Student: The target is a DNA-binding HTH domain-containing protein from Bacteroidia.

Target sequence: MKYRTMNRKELAMELDISTSTLWRRMKKLDPVFLEHIKGHSLLLENEVKFIHENVEWRAKWEIGILDRK

Starting antibody, numbered sequentially along each chain: VH: QVQLVQSGGGVVQPRRSLRLSCAASGFTFSDYAMHWVRQAPGKGLEWVAVISRNGFLKYYADSVKGRFTVSRDNSKNTLYLQMNSLRAEDTSVYYCARNGDDFDDNGHLSMYIDTWGQGTLVTVSS VL: QPVLTQPPSASGSPGQRVTISCSGSSSNIARAYINWYQQLPGTAPKLLIYSNNKRPSGVPDRFSGSKSGTSASLAISGLQSEDEAVYYCAAFFSILGIRMVFGGGTKLTVL

Modelled complex:
């Protein structure tokens, strides 16, 4: 998967979630990482990759409930 | 029952190297960022380094940059401090420390040390 | 580089209230969350107050923290002989990279 530099709004759109949902889920990330990106309007490629790999934007049970119907 | 048990201290000559270890138990080690803090005899606390949960982000005090390396092995629940090019002023008790964090009502991140190891003495003398 | 300044010493008699200050530049202190650590003689430090005014479990409510303007304070009411220790304020800063800064420490003597 290729990642690119983007702002938080673009990332939320890519993940198909609201910016408030993105923030709520990102609060569970490593506080050192959160401080590292604090105040940056753009997230770099490797930071976007880290968020994609460590933030669950859809719960597996939510997907599983829909599939079981 | 959270415990940080330190080892690896001792007496070492200037310009030599030493590696400190900190074994964690009673919590999920990989869920916590970790710190090193030192205290020279009769002096105050000095922050040395922080390492992120996965070990990829590391930050150092200016006094140790380029000489000290913090690392971790999450499979062994162990934090390390590699100290190279040691100087007399590095003589201190070294504490490993677990990062705690909190968000205030405005969503701002607060960080602190919630747990300290027992400390280990490093003496650099000729 | 941010600096946190504490008086080198403080004293009080048993049962009294003592305050210990922690000061810095207004921009540093205004944005910082101040933590306080207690170091009893010959021991590792212990978290006493975090995020300006929060007490971890097991810390008595006679210890309190506050922050106003350019300074933060640790207050100890009902002073006891076992409170004789060195007290450090600390804060985490991101200016010129991530770092934690400790004040110089305040040695509290119980008279």
């Amino acid at each position: 998967m290729k990642y690119r530099t983007m702002n938080r709004k673009e990332l939320a759109m890519e993940l198909d979630i609201s910016t408030s949902t993105l923030w709520r889920r990102m609060k569970k990330l490593d506080p050192v990482f959160l401080e590292h990106i604090k105040g940056h309007s753009l997230l770099l490629e490797n930071e976007v990759k880290f968020i994609h790999e460590n933030v669950e934007w859809r719960a597996k049970w939510e997907i599983g409930i829909l599939d079981r119907k | 029952q959270v415990q940080l048990v330190q080892s690896g201290g001792g007496v070492v000559q200037p310009r030599r190297s030493l590696r400190l270890s900190c074994a964690a138990s009673g919590f999920t080690f990989s869920d916590y960022a970790m710190h090193w803090v030192r205290q020279a005899p009769g002096k105050g606390l000095e922050w040395v380094a922080v390492i992120s949960r996965n070990g990829f982000l590391k930050y150092y005090a200016d006094s140790v940059k380029g000489r000290f390396t913090v690392s971790r092995d999450n499979s062994k629940n162990t934090l390390y401090l590699q100290m190279n090019s040691l100087r007399a002023e590095d003589t201190s008790v070294y504490y490993c420390a677990r990062n705690g964090d909190d968000f205030d009502d405005n969503g701002h991140l607060s960080m602190y040390i919630d747990t300290w190891g027992q400390g280990t003495l490093v003496t650099v003398s000729s | 580089q941010p600096v946190l300044t504490q008086p080198p010493s403080a004293s009080g008699s048993p049962g009294q209230r003592v305050t210990i200050s922690c000061s810095g530049s207004s921009s540093n202190i205004a944005r910082a969350y101040i933590n306080w650590y207690q170091q009893l003689p010959g021991t590792a430090p212990k978290l006493l107050i975090y995020s300006n005014n929060k007490r971890p479990s097991g810390v008595p409510d006679r210890f309190s923290g506050s922050k106003s303007g350019t300074s933060a304070s640790l207050a100890i009411s009902g002073l006891q002989s076992e409170d004789e220790a060195v007290y450090y304020c600390a804060a985490f800063f991101s200016i010129l990279g991530i770092r934690m800064v400790f004040g110089g420490g305040t040695k509290l003597t119980v008279l």

Tutor: All structures and effects on binding here come from a computer model, not from measurement.

Student: What does heavy-chain L57F do?

Tutor: Predicted affinity falls. L57, in CDR-H2, rests against the target's V32, F33 and H36. Phenylalanine is also hydrophobic, but this mutant cannot be placed reliably, so perhaps a rigid ring fits less well than leucine.

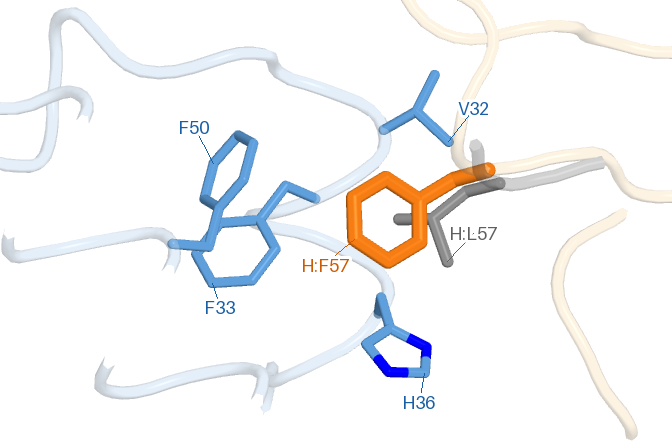
Heavy-chain L57F near target V32, F33, H36 and F50, with the old side chain gray, the new one orange and target residues blue. Dashes in these pictures mark polar contacts in a single prediction; the description keeps to bonds found in a majority of the models.

Student: And heavy-chain S52R, in the same loop?

Tutor: Predicted binding is much weaker. The small serine lies against target V32. Arginine yields no dependable structure, plausibly because it is too long and too charged for that nonpolar spot.

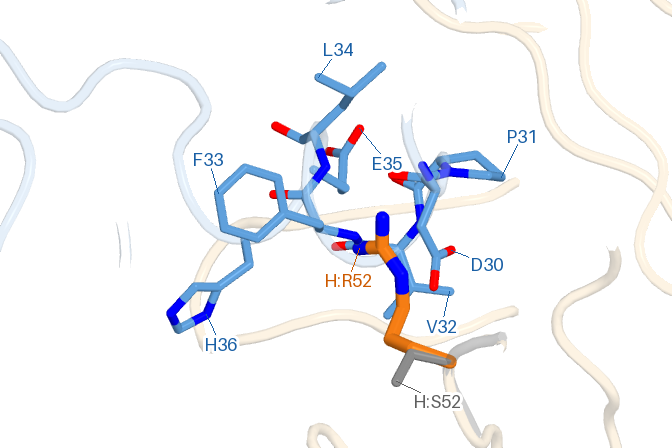
Heavy-chain S52R, overlaid on the template's pose, beside target D30 through H36.

Student: What about heavy-chain S52F and L57H with light-chain S94R?

Tutor: This mutant is expected to be a much weaker binder. It alters two residues touching target V32, plus the CDR-L3 serine that hydrogen-bonds to target E35. Three larger side chains may crowd the interface, but the pose is uncertain and none can be singled out.

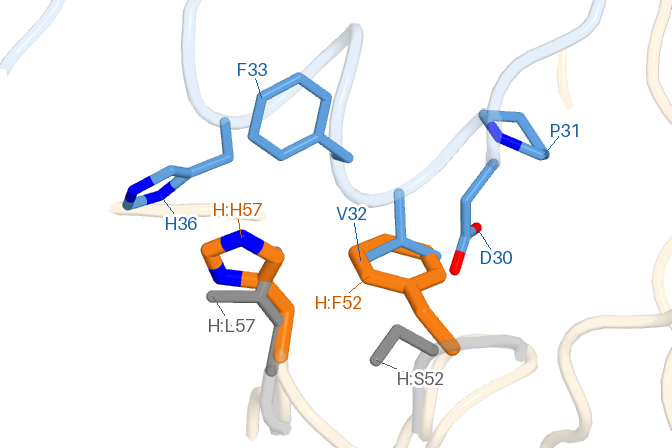
Heavy-chain L57H and S52F, overlaid on the template's pose, near target D30, P31, V32, F33 and H36.

Student: How does heavy-chain R53Y fare?

Tutor: Predicted affinity is lower. R53 hydrogen-bonds to the backbone of target K28, lies against target D30, and bonds to D30 through its own backbone. The mutant's placement is unclear, but tyrosine probably lacks the reach and positive charge that suit this acidic neighbor.

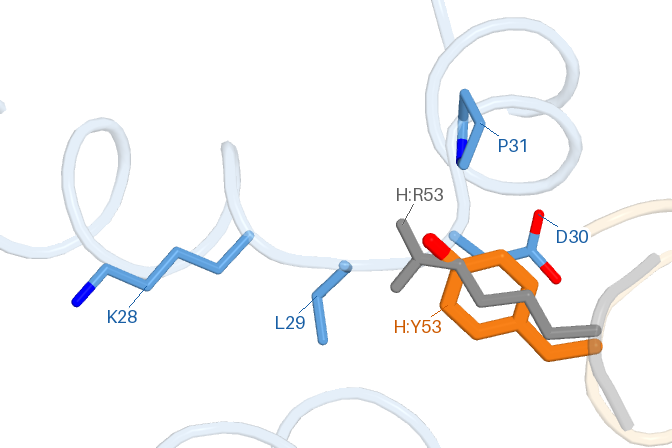
Heavy-chain R53Y beside target K28, L29, D30 and P31.

Student: What happens with light-chain S94H?

Tutor: Predicted affinity is essentially unchanged, so the template stays. Serine touches and hydrogen-bonds to target E35. Histidine bonds to that residue's backbone and leans on target H36, apparently an even trade.

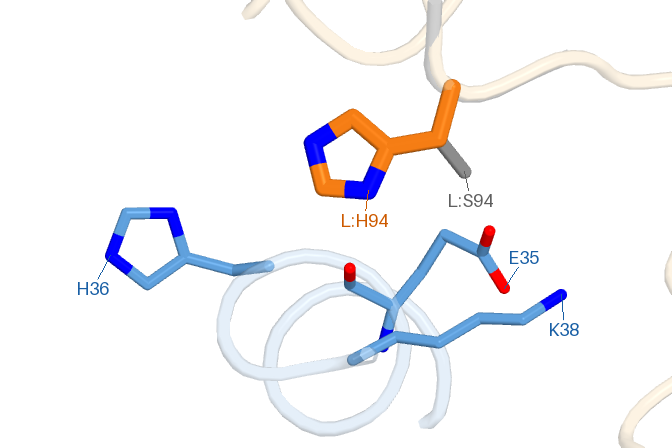
Light-chain S94H with target E35, H36 and K38.

Student: And heavy-chain L109A?

Tutor: It is predicted to impair binding severely. L109, in CDR-H3, covers target P31, and no trustworthy pose emerges with alanine. A lone methyl group likely leaves a gap over the proline's nonpolar ring.

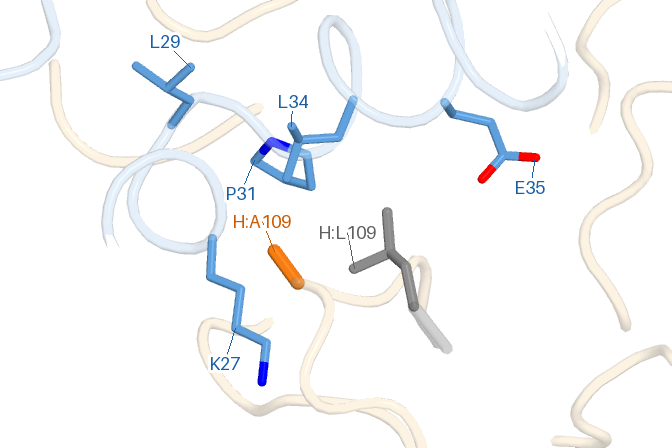
Heavy-chain L109A, overlaid on the template's pose, near target K27, L29, P31, L34 and E35.

Student: Suppose heavy-chain Y59L and F103Y are combined with light-chain F92Y?

Tutor: Predicted affinity falls sharply. In the template, Y59 touches target V32 and hydrogen-bonds to H36, F103 lies against target W23 and K27, and F92 meets target E35. Leucine cannot make that side-chain bond, and the new hydroxyls may be awkward to bury. With the structure uncertain, their separate effects are unknown.

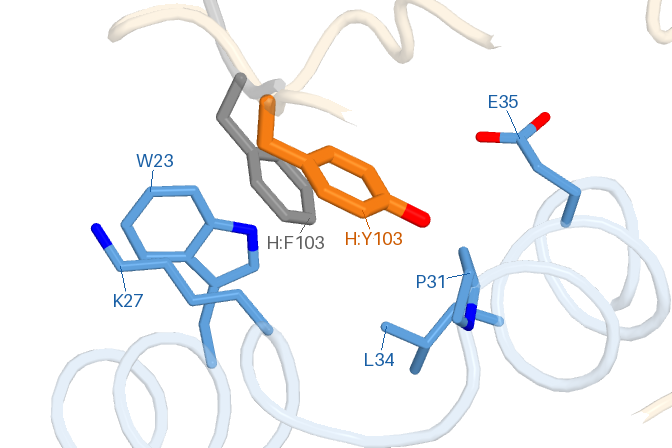
Heavy-chain F103Y near target W23, K27, P31, L34 and E35.

Student: What does light-chain S94L do?

Tutor: Predicted binding is far weaker, and the model settles on no arrangement. Serine and histidine both hydrogen-bond to target E35, whereas leucine's side chain cannot. That suggests polarity matters more here than small size.

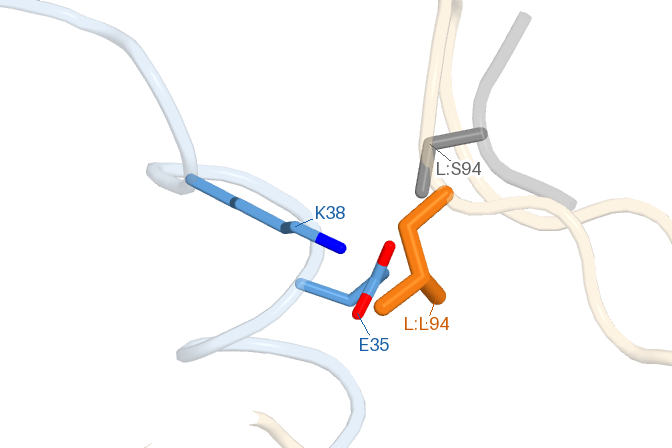
Light-chain S94L, overlaid on the template's pose, beside target E35 and K38.

Student: What about heavy-chain R53I, N54K and L57R together?

Tutor: Predicted affinity is much lower. In CDR-H2, R53 engages target K28 and D30, N54 grazes target D30 and F50, and L57 covers target V32, F33 and H36. Losing arginine's polar reach or charging a hydrophobic contact could each hurt, but there is no reliable structure to consult.

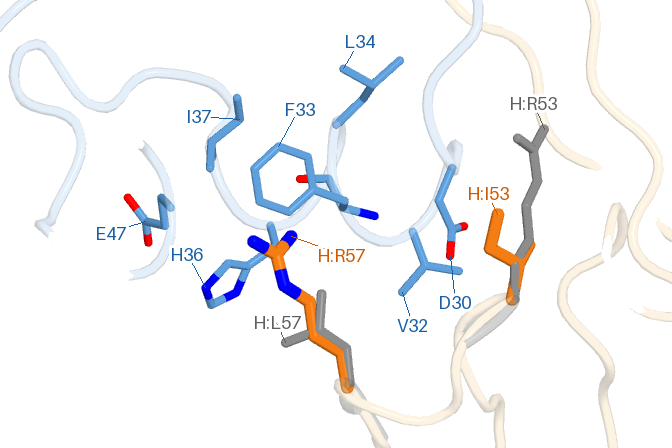
Heavy-chain R53I and L57R, overlaid on the template's pose, near target D30, V32, F33, L34, H36, I37 and E47.

Student: How does heavy-chain G107D fare?

Tutor: Predicted affinity rises, and this mutant becomes the template. The CDR-H3 glycine only brushes target W23. Aspartate sits against both W23 and K27 on the target helix, hydrogen-bonding to the tryptophan and forming a salt bridge with the lysine. These additions seem to outweigh a lost contact between light-chain I98 and target H36.

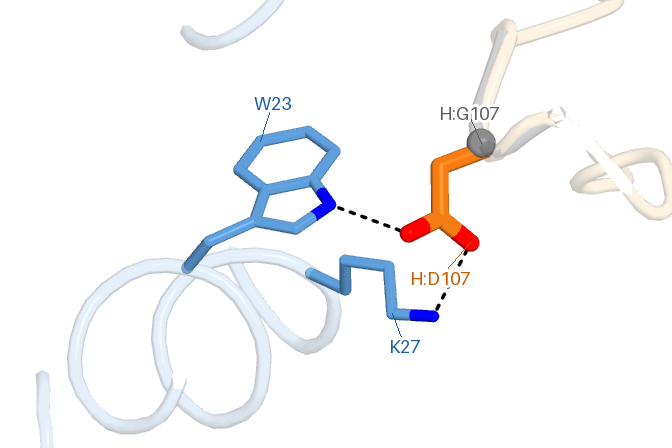
Heavy-chain G107D with target W23 and K27.

Student: And heavy-chain S52F, Y59T and F103D on that template?

Tutor: The mutant is expected to be a far weaker binder, with no convincing pose. It adds bulk beside target V32, shortens the residue that bonds to target H36, and removes the ring lying on target W23 and K27. Any of these could be responsible.

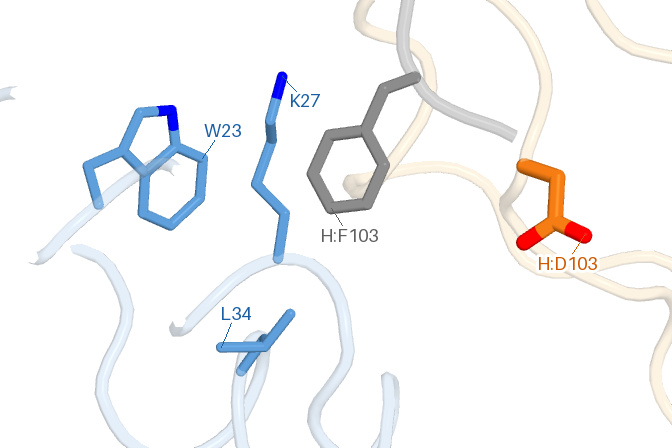
Heavy-chain F103D, overlaid on the template's pose, near target W23, K27 and L34.

Student: What happens with heavy-chain N54L?

Tutor: Predicted binding is weaker. Asparagine skims target D30 and F50, while leucine skims D30 and the target's own N54. Such faint contacts do not explain the drop.

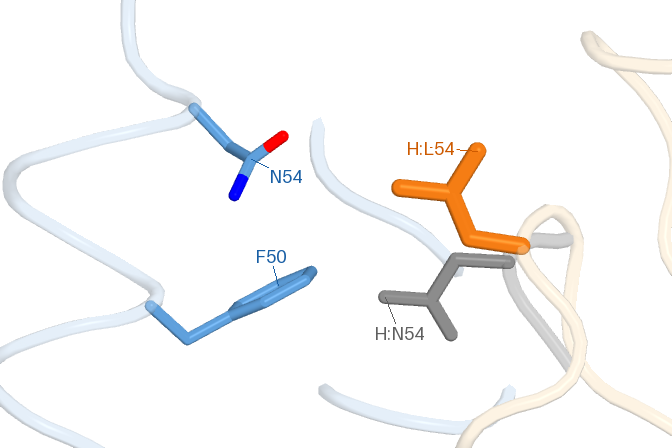
Heavy-chain N54L near target F50 and N54.

Student: And heavy-chain N54R?

Tutor: Predicted affinity falls steeply, and the complex cannot be modelled with confidence. Although target D30 is nearby, a positive charge brings no benefit. Since leucine also does worse, asparagine's compact polar shape may suit the loop itself.

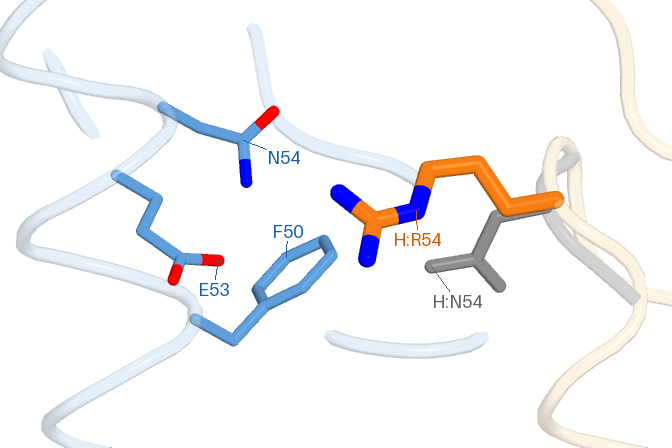
Heavy-chain N54R near target F50, E53 and N54.

Student: What does light-chain F92L do?

Tutor: It is predicted to improve binding, so it joins G107D in the template. By this stage, F92 in CDR-L3 has no consistent contact with the target. Leucine settles against target E35, and light-chain S94 regains close contact with that glutamate. The smaller side chain may let the loop sit more snugly.

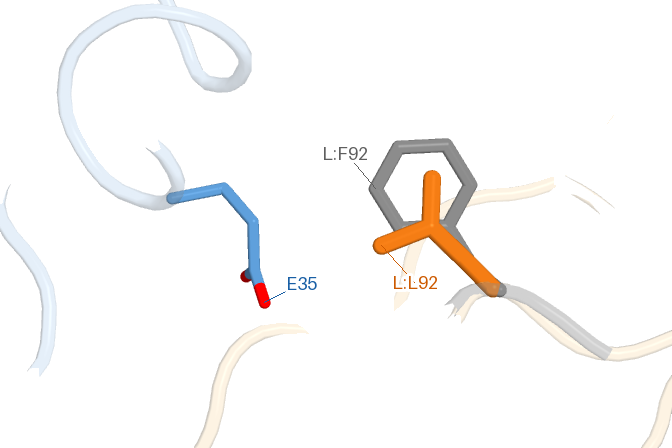
Light-chain F92L beside target E35.

Student: What about heavy-chain A33S, F56D and D101Y?

Tutor: Predicted affinity is higher, and all three are kept. In CDR-H1, alanine only grazes target D30 and V32, whereas serine hydrogen-bonds to D30. Position 56 has no lasting target contact either way. Position 101 rests on target P31 before and after, though an aromatic ring may suit proline better than a carboxylate does. Heavy-chain D107 also regains close contact with target K27, while heavy-chain Y59 loses touch with V32. The gain cannot be assigned to one substitution.

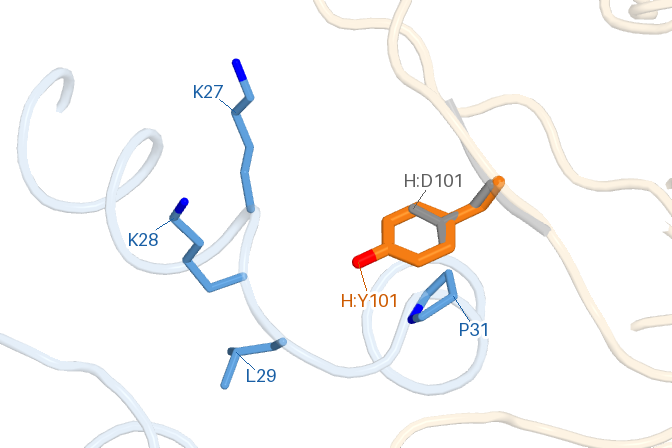
Heavy-chain D101Y near target K27, K28, L29 and P31.

Student: Which design is best overall?

Tutor: This last one, carrying heavy-chain A33S, F56D, D101Y and G107D with light-chain F92L. It is expected to be a much stronger binder than the starting antibody, although its modelled interface is only moderately certain.

Final sequences: VH: QVQLVQSGGGVVQPRRSLRLSCAASGFTFSDYSMHWVRQAPGKGLEWVAVISRNGDLKYYADSVKGRFTVSRDNSKNTLYLQMNSLRAEDTSVYYCARNGYDFDDNDHLSMYIDTWGQGTLVTVSS VL: QPVLTQPPSASGSPGQRVTISCSGSSSNIARAYINWYQQLPGTAPKLLIYSNNKRPSGVPDRFSGSKSGTSASLAISGLQSEDEAVYYCAALFSILGIRMVFGGGTKLTVL

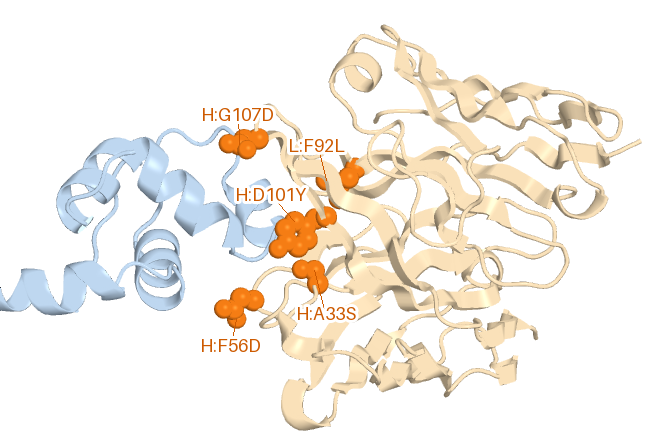
The whole final complex, with the target pale blue, the antibody pale orange and side chains that differ from the start as orange spheres.

Student: So what does this target want from a binder?

Tutor: The predictions favor close packing around target P31, V32 and F33, with polar partners alongside. In the heavy chain, that means leucine at 109, with Y101 and M111, over P31, and a small residue at 52 and leucine at 57 against V32. Target W23 and K27 take heavy-chain F103 and an acidic side chain at 107. Heavy-chain R53 and S33 supply hydrogen bonds around target K28 and D30, and Y59 supplies one to H36. Target E35 is best served by light-chain leucine at 92 and a hydrogen-bonding serine or histidine at 94.

The predictions disfavor arginine at heavy-chain 52, phenylalanine at 57, tyrosine at 53, alanine at 109, leucine or arginine at 54, and leucine at light-chain 94. The case for heavy-chain S33, Y59, Y101 and F103 is less direct, since those positions change only in combination, and M111 is never varied.